# Mutating a helical minibinder against a winged helix-turn-helix protein

The target is a winged helix-turn-helix DNA-binding protein from Syntrophobacteraceae, possibly a single domain of it: MDFLTERKPTKAQHKETLKRLRTLRQDTVQRVAAQVKAQKKCIASIKSALRDGPKTVPEIAEATGLSPQETLWWIASLKKYGMIFERDKSGAYFTYGLAEDQVPKSAPPTES

The starting design is an 80-residue minibinder: QEEEEEDDEEEEEELAEELKELIEMFQHALVELEAAIREIAEREGGSEEAEMKIKEFMEMYKLRKIQLFELQLQLQELLQ

Co-folded model of the target and the binder:
Amino acid sequence: MDFLTERKPTKAQHKETLKRLRTLRQDTVQRVAAQVKAQKKCIASIKSALRDGPKTVPEIAEATGLSPQETLWWIASLKKYGMIFERDKSGAYFTYGLAEDQVPKSAPPTES
Amino acid sequence: QEEEEEDDEEEEEELAEELKELIEMFQHALVELEAAIREIAEREGGSEEAEMKIKEFMEMYKLRKIQLFELQLQLQELLQ
């Protein structure tokens, strides 16, 4: 039997193994949280770019530093999800504005 | 008693809800992207500009489907 095939840990070694597995789960949770935070930060950047009024896709891309392709993806996501709406055309380009600026059909809760 | 597990579970539950919302956003955007690809192919198929746009959107579609699958796996891992 080589060291690589040890199958009979002591009770103390078993407890230590369980601690390592909990650490691995914590790493998973942290990794998922970081990814969710990064995506929400990207969304927040687009929302921040729209705070002073509706903008075209090229204007949003420039304000956020996202590529035009990435910007189009998030605009499609946010529009379909209901967070932004198409507004008036600015020449040949659609502008997009925040749903919050439109005052939603139902008022947001005044208390959390 | 040990209260730390309840705090971790609440944080993980909030994270799971945020992840579900993100998954829904991806699902909606993929539907929109597929419709856009189909419309370009039907209306402008054959032009060099349309072919380049279709290729660009198809690459984005494939990338975002992979990302959606990864988000769904992360949600499953989180809920275990």
């Amino acid at each position: 039997m080589d060291f690589l095939t040890e199958r009979k840990p002591t009770k103390a070694q078993h407890k230590e193994t369980l601690k390592r597995l909990r650490t691995l789960r914590q790493d998973t949770v942290q990794r998922v949280a970081a990814q969710v935070k990064a995506q929400k930060k990207c969304i927040a950047s687009i929302k921040s770019a729209l705070r002073d009024g509706p903008k075209t896709v090229p204007e949003i891309a420039e304000a956020t530093g996202l590529s035009p392709q990435e910007t189009l993806w998030w605009i499609a996501s946010l529009k379909k999800y209901g967070m932004i709406f198409e507004r008036d055309k600015s020449g040949a380009y659609f502008t997009y504005g925040l749903a919050e600026d439109q005052v939603p059909k139902s008022a947001p809760p005044t208390e959390s | 008693q040990e209260e730390e597990e309840e705090d971790d579970e609440e944080e993980e539950e909030e994270l799971a809800e945020e992840l579900k919302e993100l998954i829904e956003m991806f699902q909606h955007a993929l539907v929109e992207l597929e419709a856009a690809i189909r419309e370009i192919a039907e209306r402008e198929g054959g032009s060099e500009e349309a072919e380049m746009k279709i290729k660009e959107f198809m690459e984005m579609y494939k990338l975002r489907k992979i990302q959606l699958f990864e988000l769904q796996l992360q949600l499953q891992e989180l809920l275990q």

The site is mostly helical. One stretch of the target, from Arg25 to Ile43, presents Val29, Val32 and Val36 between charged residues. Another, from Gln69 to Met83, carries the aromatic Trp73, Trp74 and Tyr81. The binder's two helices each reach both stretches.

All structures and binding changes here are computational predictions, not measurements. Each round mutates the reference, meaning the best design so far, and is compared with it.

## The aromatic patch and its rim

Round 1. Against the reference, Glu32Ala + Arg64Lys is predicted to give a better binder. In helix 1, Glu32 lies against target Ala76 and forms a salt bridge with target Lys79, whereas alanine has no steady partner. In helix 2, Lys64 keeps the arginine's salt bridge to target Glu70 and its packing on target Trp73. These contacts do not explain the gain. Both mutations carry forward.

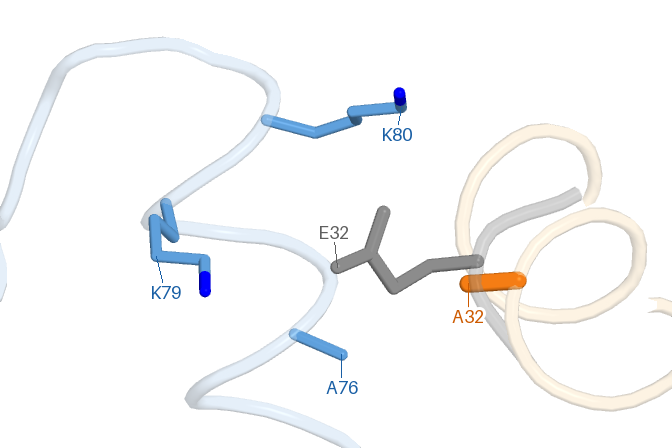
Glu32Ala near target Ala76, Lys79 and Lys80, with the old side chain gray, the new one orange and target residues blue. In every panel, a dashed line is a polar contact in that particular model; the discussion ignores those that don't recur across predictions.

Round 2. Assuming the binder acquires Glu21Trp + Leu22Asn, both in helix 1, the complex is expected to be far less stable. No reliable bound structure emerges. In the reference, Glu21 only grazes target Tyr81, while Leu22 sits against target Val36, Gln39 and Trp74. Polar asparagine may suit that largely greasy spot poorly, though the bulky tryptophan could also interfere. The reference stays.

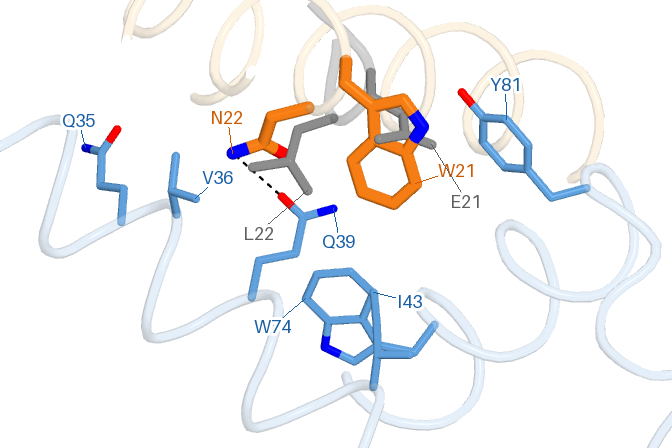
Leu22Asn and Glu21Trp with target Val36, Gln39, Trp74 and Tyr81.

Round 3. The binder with Glu21Leu + Gln80Phe is predicted to roughly match the reference. Leu21 rests more fully on target Tyr81, and binder Met25 and Glu56 pick up target Ser77 and Gln69, respectively. At the binder's tail, Phe80 loses the backbone hydrogen bond to target Arg25. Gains and losses may cancel, and neither mutation is kept.

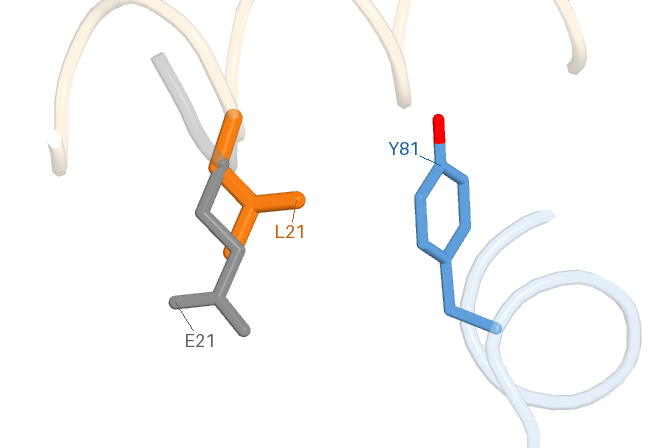
Glu21Leu beside target Tyr81.

## The valine stripe and neighboring aromatics

Round 4. The Leu19Val + Leu78Ile change seems, in the model, to hurt badly. Its placement on the target is uncertain. In the reference, Leu19 of helix 1 touches target Val36, and binder Leu78 of helix 2 makes a backbone hydrogen bond to target Arg25. Valine may be too short, or isoleucine's branch near the backbone may disturb the helix end. Both are dropped.

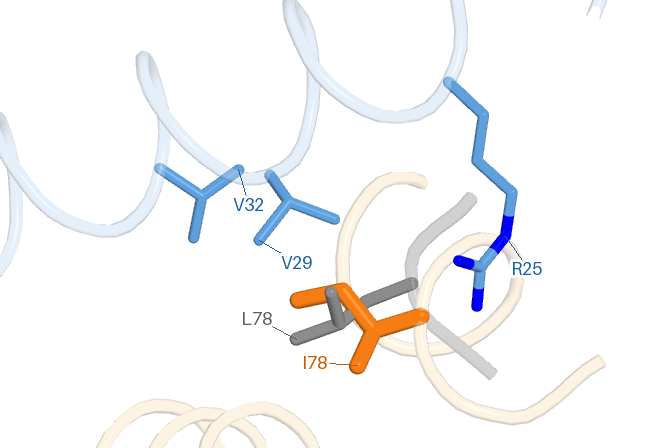
Leu78Ile near target Arg25, Val29 and Val32.

Round 5. Owing to Glu18Val + Gln74Met, the complex is predicted to weaken. In helix 1, Val18 still touches target Val36 and Lys40 but cannot form the glutamate's salt bridge to that lysine. In helix 2, Met74 keeps target Val32 and adds target Gln35. The lost charge pair is only a suspect, since two positions change together. The reference is unchanged.

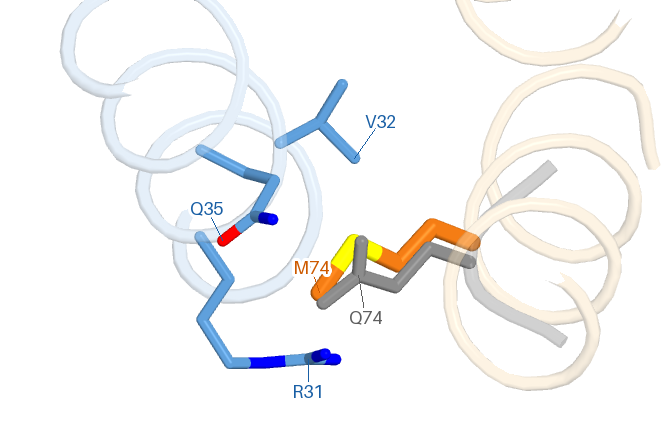
Gln74Met with target Arg31, Val32 and Gln35.

Round 6. Relative to the reference, Leu22Ile + His28Ser + Gln74Leu is predicted to improve the binder. Ile22 holds target Val36 and Gln39 but releases target Trp74, while Ser28, further along helix 1, remains against target Lys80. Leu74 keeps target Val32 and adds target Arg31, and binder Leu19 and Leu78 now reach that valine too. A fuller hydrophobic cover over it plausibly helps. All three mutations enter the reference.

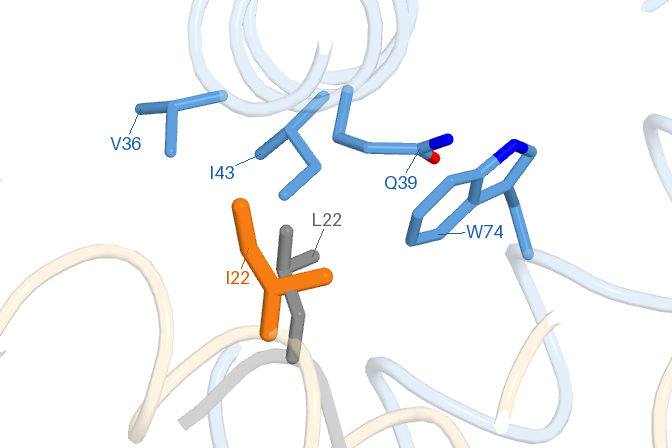
Leu22Ile with target Val36, Gln39, Ile43 and Trp74.

Round 7. If the binder takes on Met25Ile + Val31Glu + Ala35Glu, all in helix 1, the modelled complex is more stable. Ile25 retains target Tyr81 and Met83 and exchanges target Ile43 for Ser77 and Leu78. Positions 31 and 35, previously without steady contacts, now brush target Lys80, and binder Ala32 settles against it. The compact hydrophobe may fit better, and the acids may attract the lysine. All three are retained.

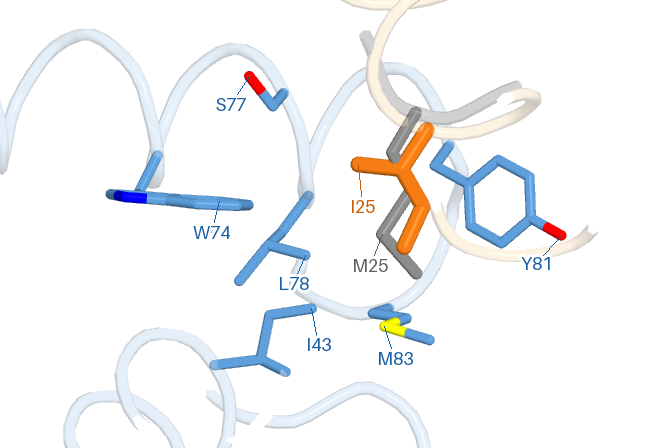
Met25Ile among target Ile43, Ser77, Leu78, Tyr81 and Met83.

Round 8. The binder with Glu4Ser + Glu48Pro + Leu78Phe is expected to perform about like the reference. Positions 4 (helix 1) and 48 (helix 2) have no lasting target contact before or after. Phe78 keeps the backbone bond to target Arg25 and spreads from target Val32 onto Arg25, Thr28 and Val29. However, binder Leu15 leaves that Val32, and binder Glu77 trades its backbone bond to target Arg25 for target Thr28. The ring apparently rearranges contacts without net benefit, and nothing carries forward.

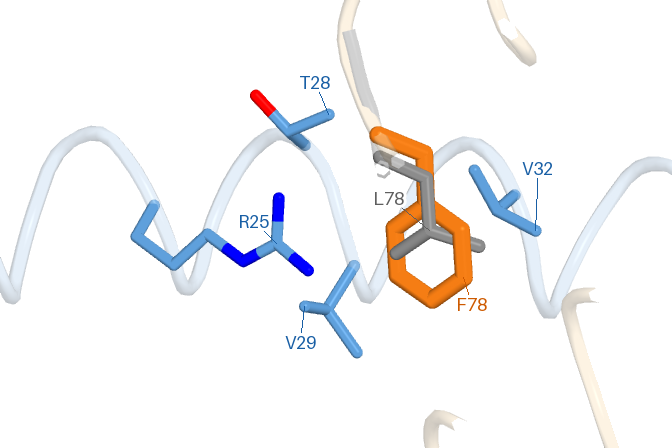
Leu78Phe over target Arg25, Thr28, Val29 and Val32.

Round 9. The Leu15Ile + Phe26Leu + Gln67Thr change is predicted to hurt severely. The model finds no convincing complex. In the reference's helix 1, Leu15 fits against target Val32, Ala33 and Val36, and Phe26 against target Gln39, Trp73 and Trp74. Gln67, in helix 2, has no steady partner. Both interface substitutions remain hydrophobic, suggesting that shape matters at one or both. The reference stands.

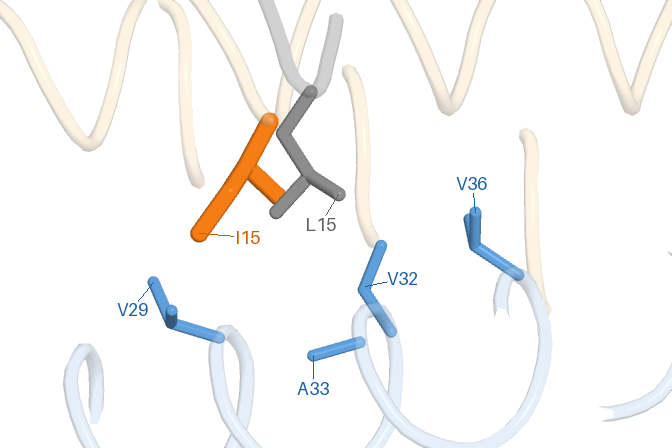
Leu15Ile with target Val29, Val32, Ala33 and Val36.

Round 10. With Glu12Asp + Glu24Lys + Ile25Glu, all in helix 1, the computed complex weakens sharply. Its geometry is too uncertain to read. In the reference, Glu12 pairs with target Arg25, Glu24 hydrogen-bonds to target Tyr81, and Ile25 nestles among target Leu78, Tyr81 and Met83. Burying a charge at position 25 is a likely cost, and the shorter aspartate may also struggle to reach the arginine. None is kept.

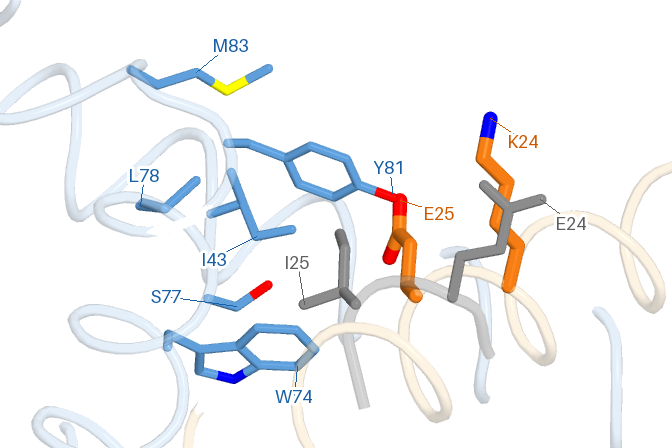
Ile25Glu and Glu24Lys near target Trp74, Leu78, Tyr81 and Met83.

Round 11. Against the reference, Leu15Gln + Leu74Ile is predicted to leave a much poorer binder. Gln15 retains target Ala33 but loses target Val32 and Val36. Ile74 preserves the leucine's contacts with target Arg31, Val32 and Gln35, and binder Glu77 gains a hydrogen bond to target Thr28. The lost hydrophobic packing at position 15 is therefore the likelier cause. Both leucines stay.

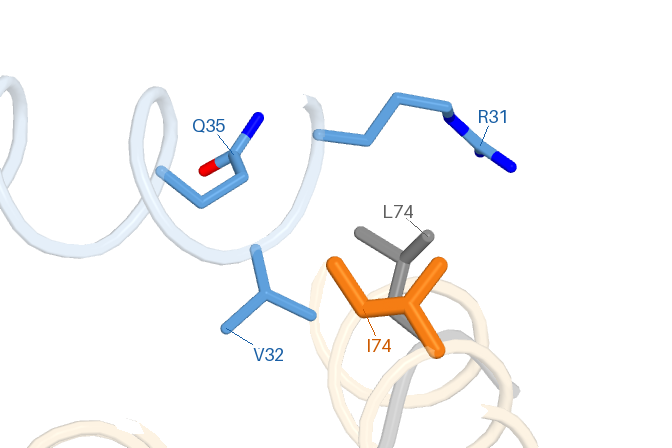
Leu74Ile with target Arg31, Val32 and Gln35.

## The central face and its charged borders

Round 12. Assuming the binder acquires Glu18Lys + Ala29Gly, both in helix 1, the complex is expected to be far more stable. Lys18 still lies along target Val36 and Lys40, and binder Glu21 takes over the salt bridge to Lys40. Gly29 only skims target Trp73 and Ser77, where alanine packed, while binder Ile25 gains target Trp74 and binder Ala32 gains target Ala76. Removing the methyl group may let the helix settle closer, although neither mutation is tested alone. This becomes the reference.

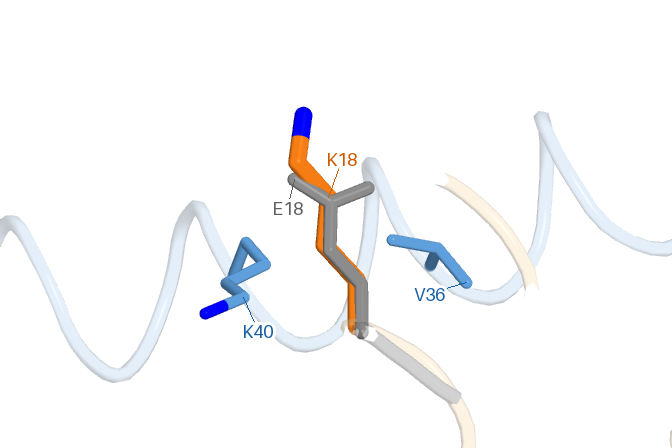
Glu18Lys beside target Val36 and Lys40.

Round 13. The binder with Leu15Arg + Ser28Trp + Gly29Thr is predicted to fall far short of the reference. No dependable binding mode appears. Arginine puts a charge where Leu15 meets the target's valines. Tryptophan and threonine add bulk where Ser28 meets target Lys80 and Tyr81 and Gly29 approaches target Trp73 and Ser77. Any of these could disrupt the fit, and all are discarded.

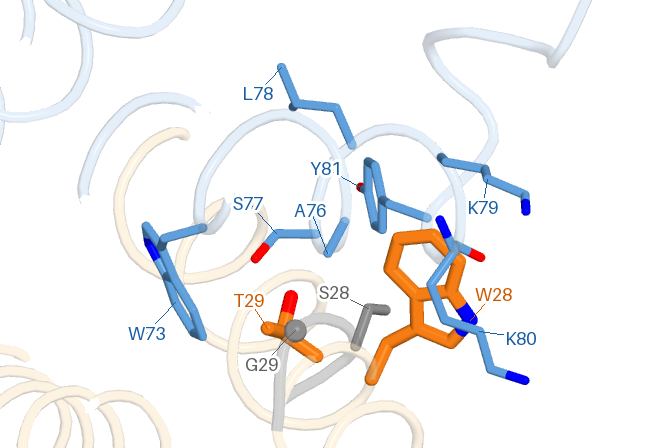
Ser28Trp and Gly29Thr, overlaid on the reference pose, near target Trp73, Ser77, Lys80 and Tyr81.

Round 14. The Ile25Val + Glu56Lys + Leu79Lys change seems to do little to predicted binding. Val25 keeps target Trp74 and Tyr81 but no longer reaches target Ser77 and Leu78. In helix 2, position 56 loses a marginal touch on target Gln69, and position 79 remains without a steady partner. A smaller hydrophobe appears adequate at position 25. The reference stays.

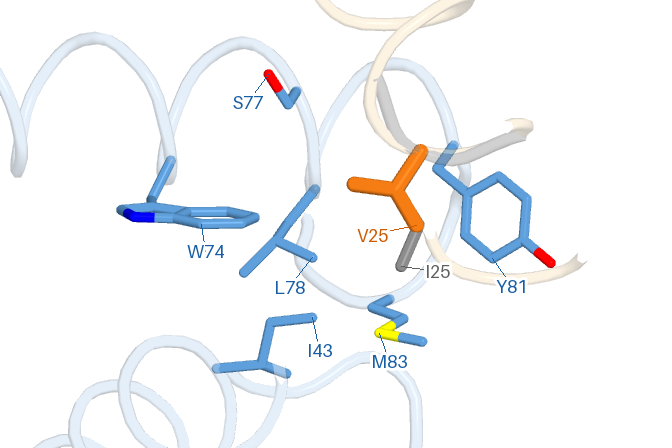
Ile25Val among target Trp74, Ser77, Leu78 and Tyr81.

Round 15. Owing to Glu12Lys + Ile22Phe + Glu77Asp, the modelled complex weakens. Lys12 replaces a salt bridge to target Arg25 with a like charge beside it. In helix 2, Asp77 loses the backbone bond to that arginine and the salt bridge to target Arg31. Phe22 extends onto target Lys40 and Ile43, but binder Glu21 loses target Lys40 and Tyr81. The broken charge pairs probably outweigh the added packing. None carries forward.

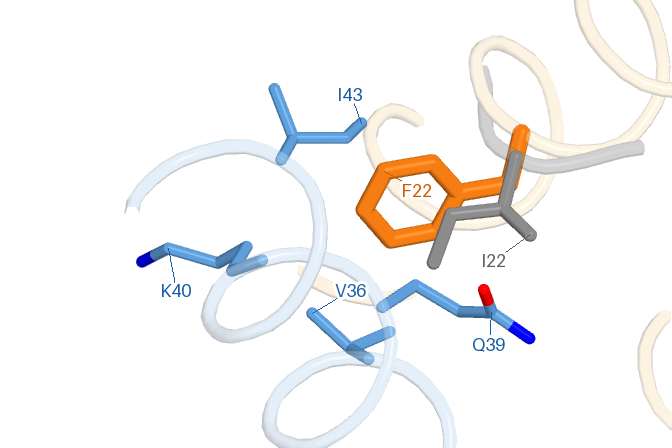
Ile22Phe with target Val36, Gln39, Lys40 and Ile43.

Round 16. Compared with the reference, Met60Tyr + Lys64Trp, both in helix 2, is predicted to give a poorer binder. Tyr60 adds a hydrogen bond to target Gln69 but loses the methionine's contact with target Trp73. Trp64 stays on Trp73 but forfeits the salt bridge to target Glu70. Binder Ala32 and Phe57 also leave target Lys80 and Leu72, respectively. Flexible chains may suit this edge better than large rings, and the reference keeps them.

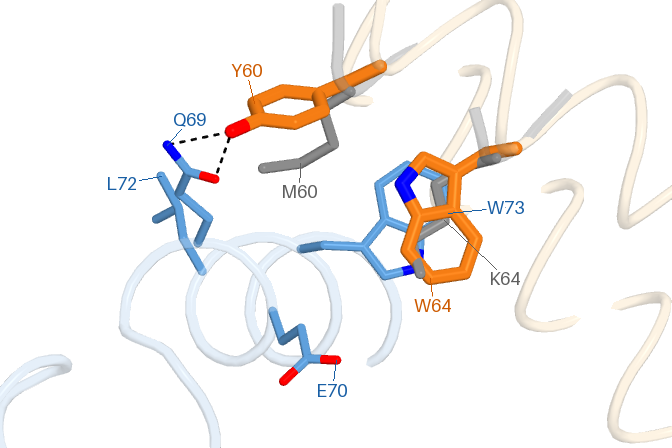
Met60Tyr and Lys64Trp with target Gln69, Glu70, Leu72 and Trp73.

Round 17. If the binder takes on Leu19Ile + Glu24Arg + Phe26His, the complex is expected to be about as stable as before. Ile19 adds target Val32 to its contact with target Val36, while Arg24 gives up the hydrogen bond to target Tyr81. His26 loses target Trp74 but remains on target Trp73 and hydrogen-bonds to target Gln39. A flat ring may preserve enough of phenylalanine's fit. The reference is unchanged.

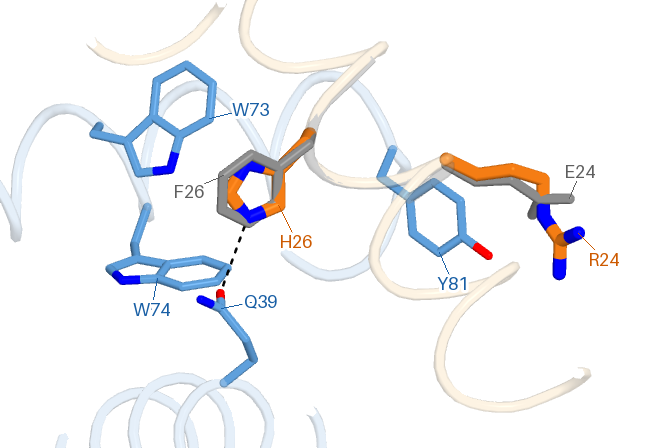
Phe26His and Glu24Arg with target Gln39, Trp73, Trp74 and Tyr81.

Round 18. The binder with Glu21Asp + Phe26Arg + Ala32Asp is predicted to underperform the reference by a wide margin. The shorter Asp21 loses target Lys40 and Tyr81, leaving binder Lys18 close to the like charge of that lysine. Arg26 stays on both target tryptophans but loses target Gln39, and Asp32 loses target Ala76. Binder Leu15, Glu24 and Ile25 also shed contacts. Uncompensated repulsion and a charge in the aromatic patch may both contribute. All three are dropped.

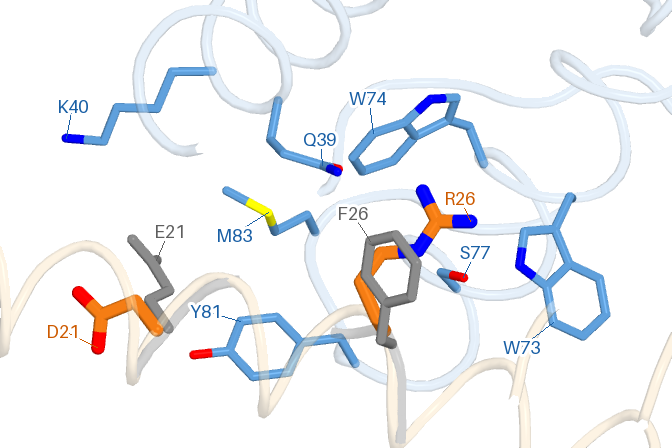
Phe26Arg and Glu21Asp with target Gln39, Lys40, Trp73, Trp74 and Tyr81.

## What the target wants from a binder

The best design comes from round 12 and includes the mutations of rounds 1, 6 and 7. It is predicted to bind far better than the start, with a confidently modelled interface: QEEEEEDDEEEEEELAEKLKEIIEIFQSGLEALEEAIREIAEREGGSEEAEMKIKEFMEMYKLKKIQLFELQLLLQELLQ

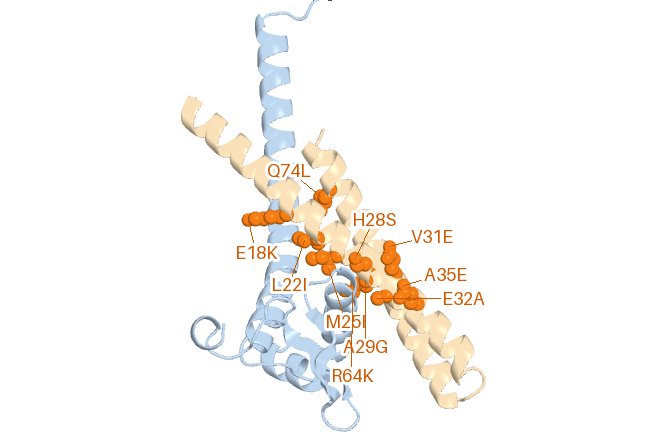
The final complex, with the target pale blue, the binder pale orange and side chains that differ from the start as orange spheres.

Because mutations come in groups, single-position preferences are inferences. Along the target's valine stripe, the predictions favor aliphatic side chains: binder Leu15, Leu19, Ile22, Leu74 and Leu78. Every variant replacing Leu15 fares far worse, while Ile19 and Phe78 appear tolerable.

Around target Trp73, Trp74 and Tyr81, they favor a compact hydrophobe at binder position 25, a ring at 26, and small residues at 28, 29 and 32. Binder Leu30, Leu33 and Met60 complete the packing on Trp73.

At the rim, they favor long, complementary charges. Binder Glu12, Glu21, Glu35 and Glu77 pair with target Arg25, Lys40, Lys80 and Arg31, respectively, and binder Lys64 pairs with target Glu70. Lysine at binder position 18 appears acceptable when Glu21 is there to meet target Lys40.

The predictions argue against polar or charged residues at binder positions 15 and 22, charges at 25 and 26, bulk at 28 and 29, large rings at 60 and 64, and rim glutamates shortened to aspartate.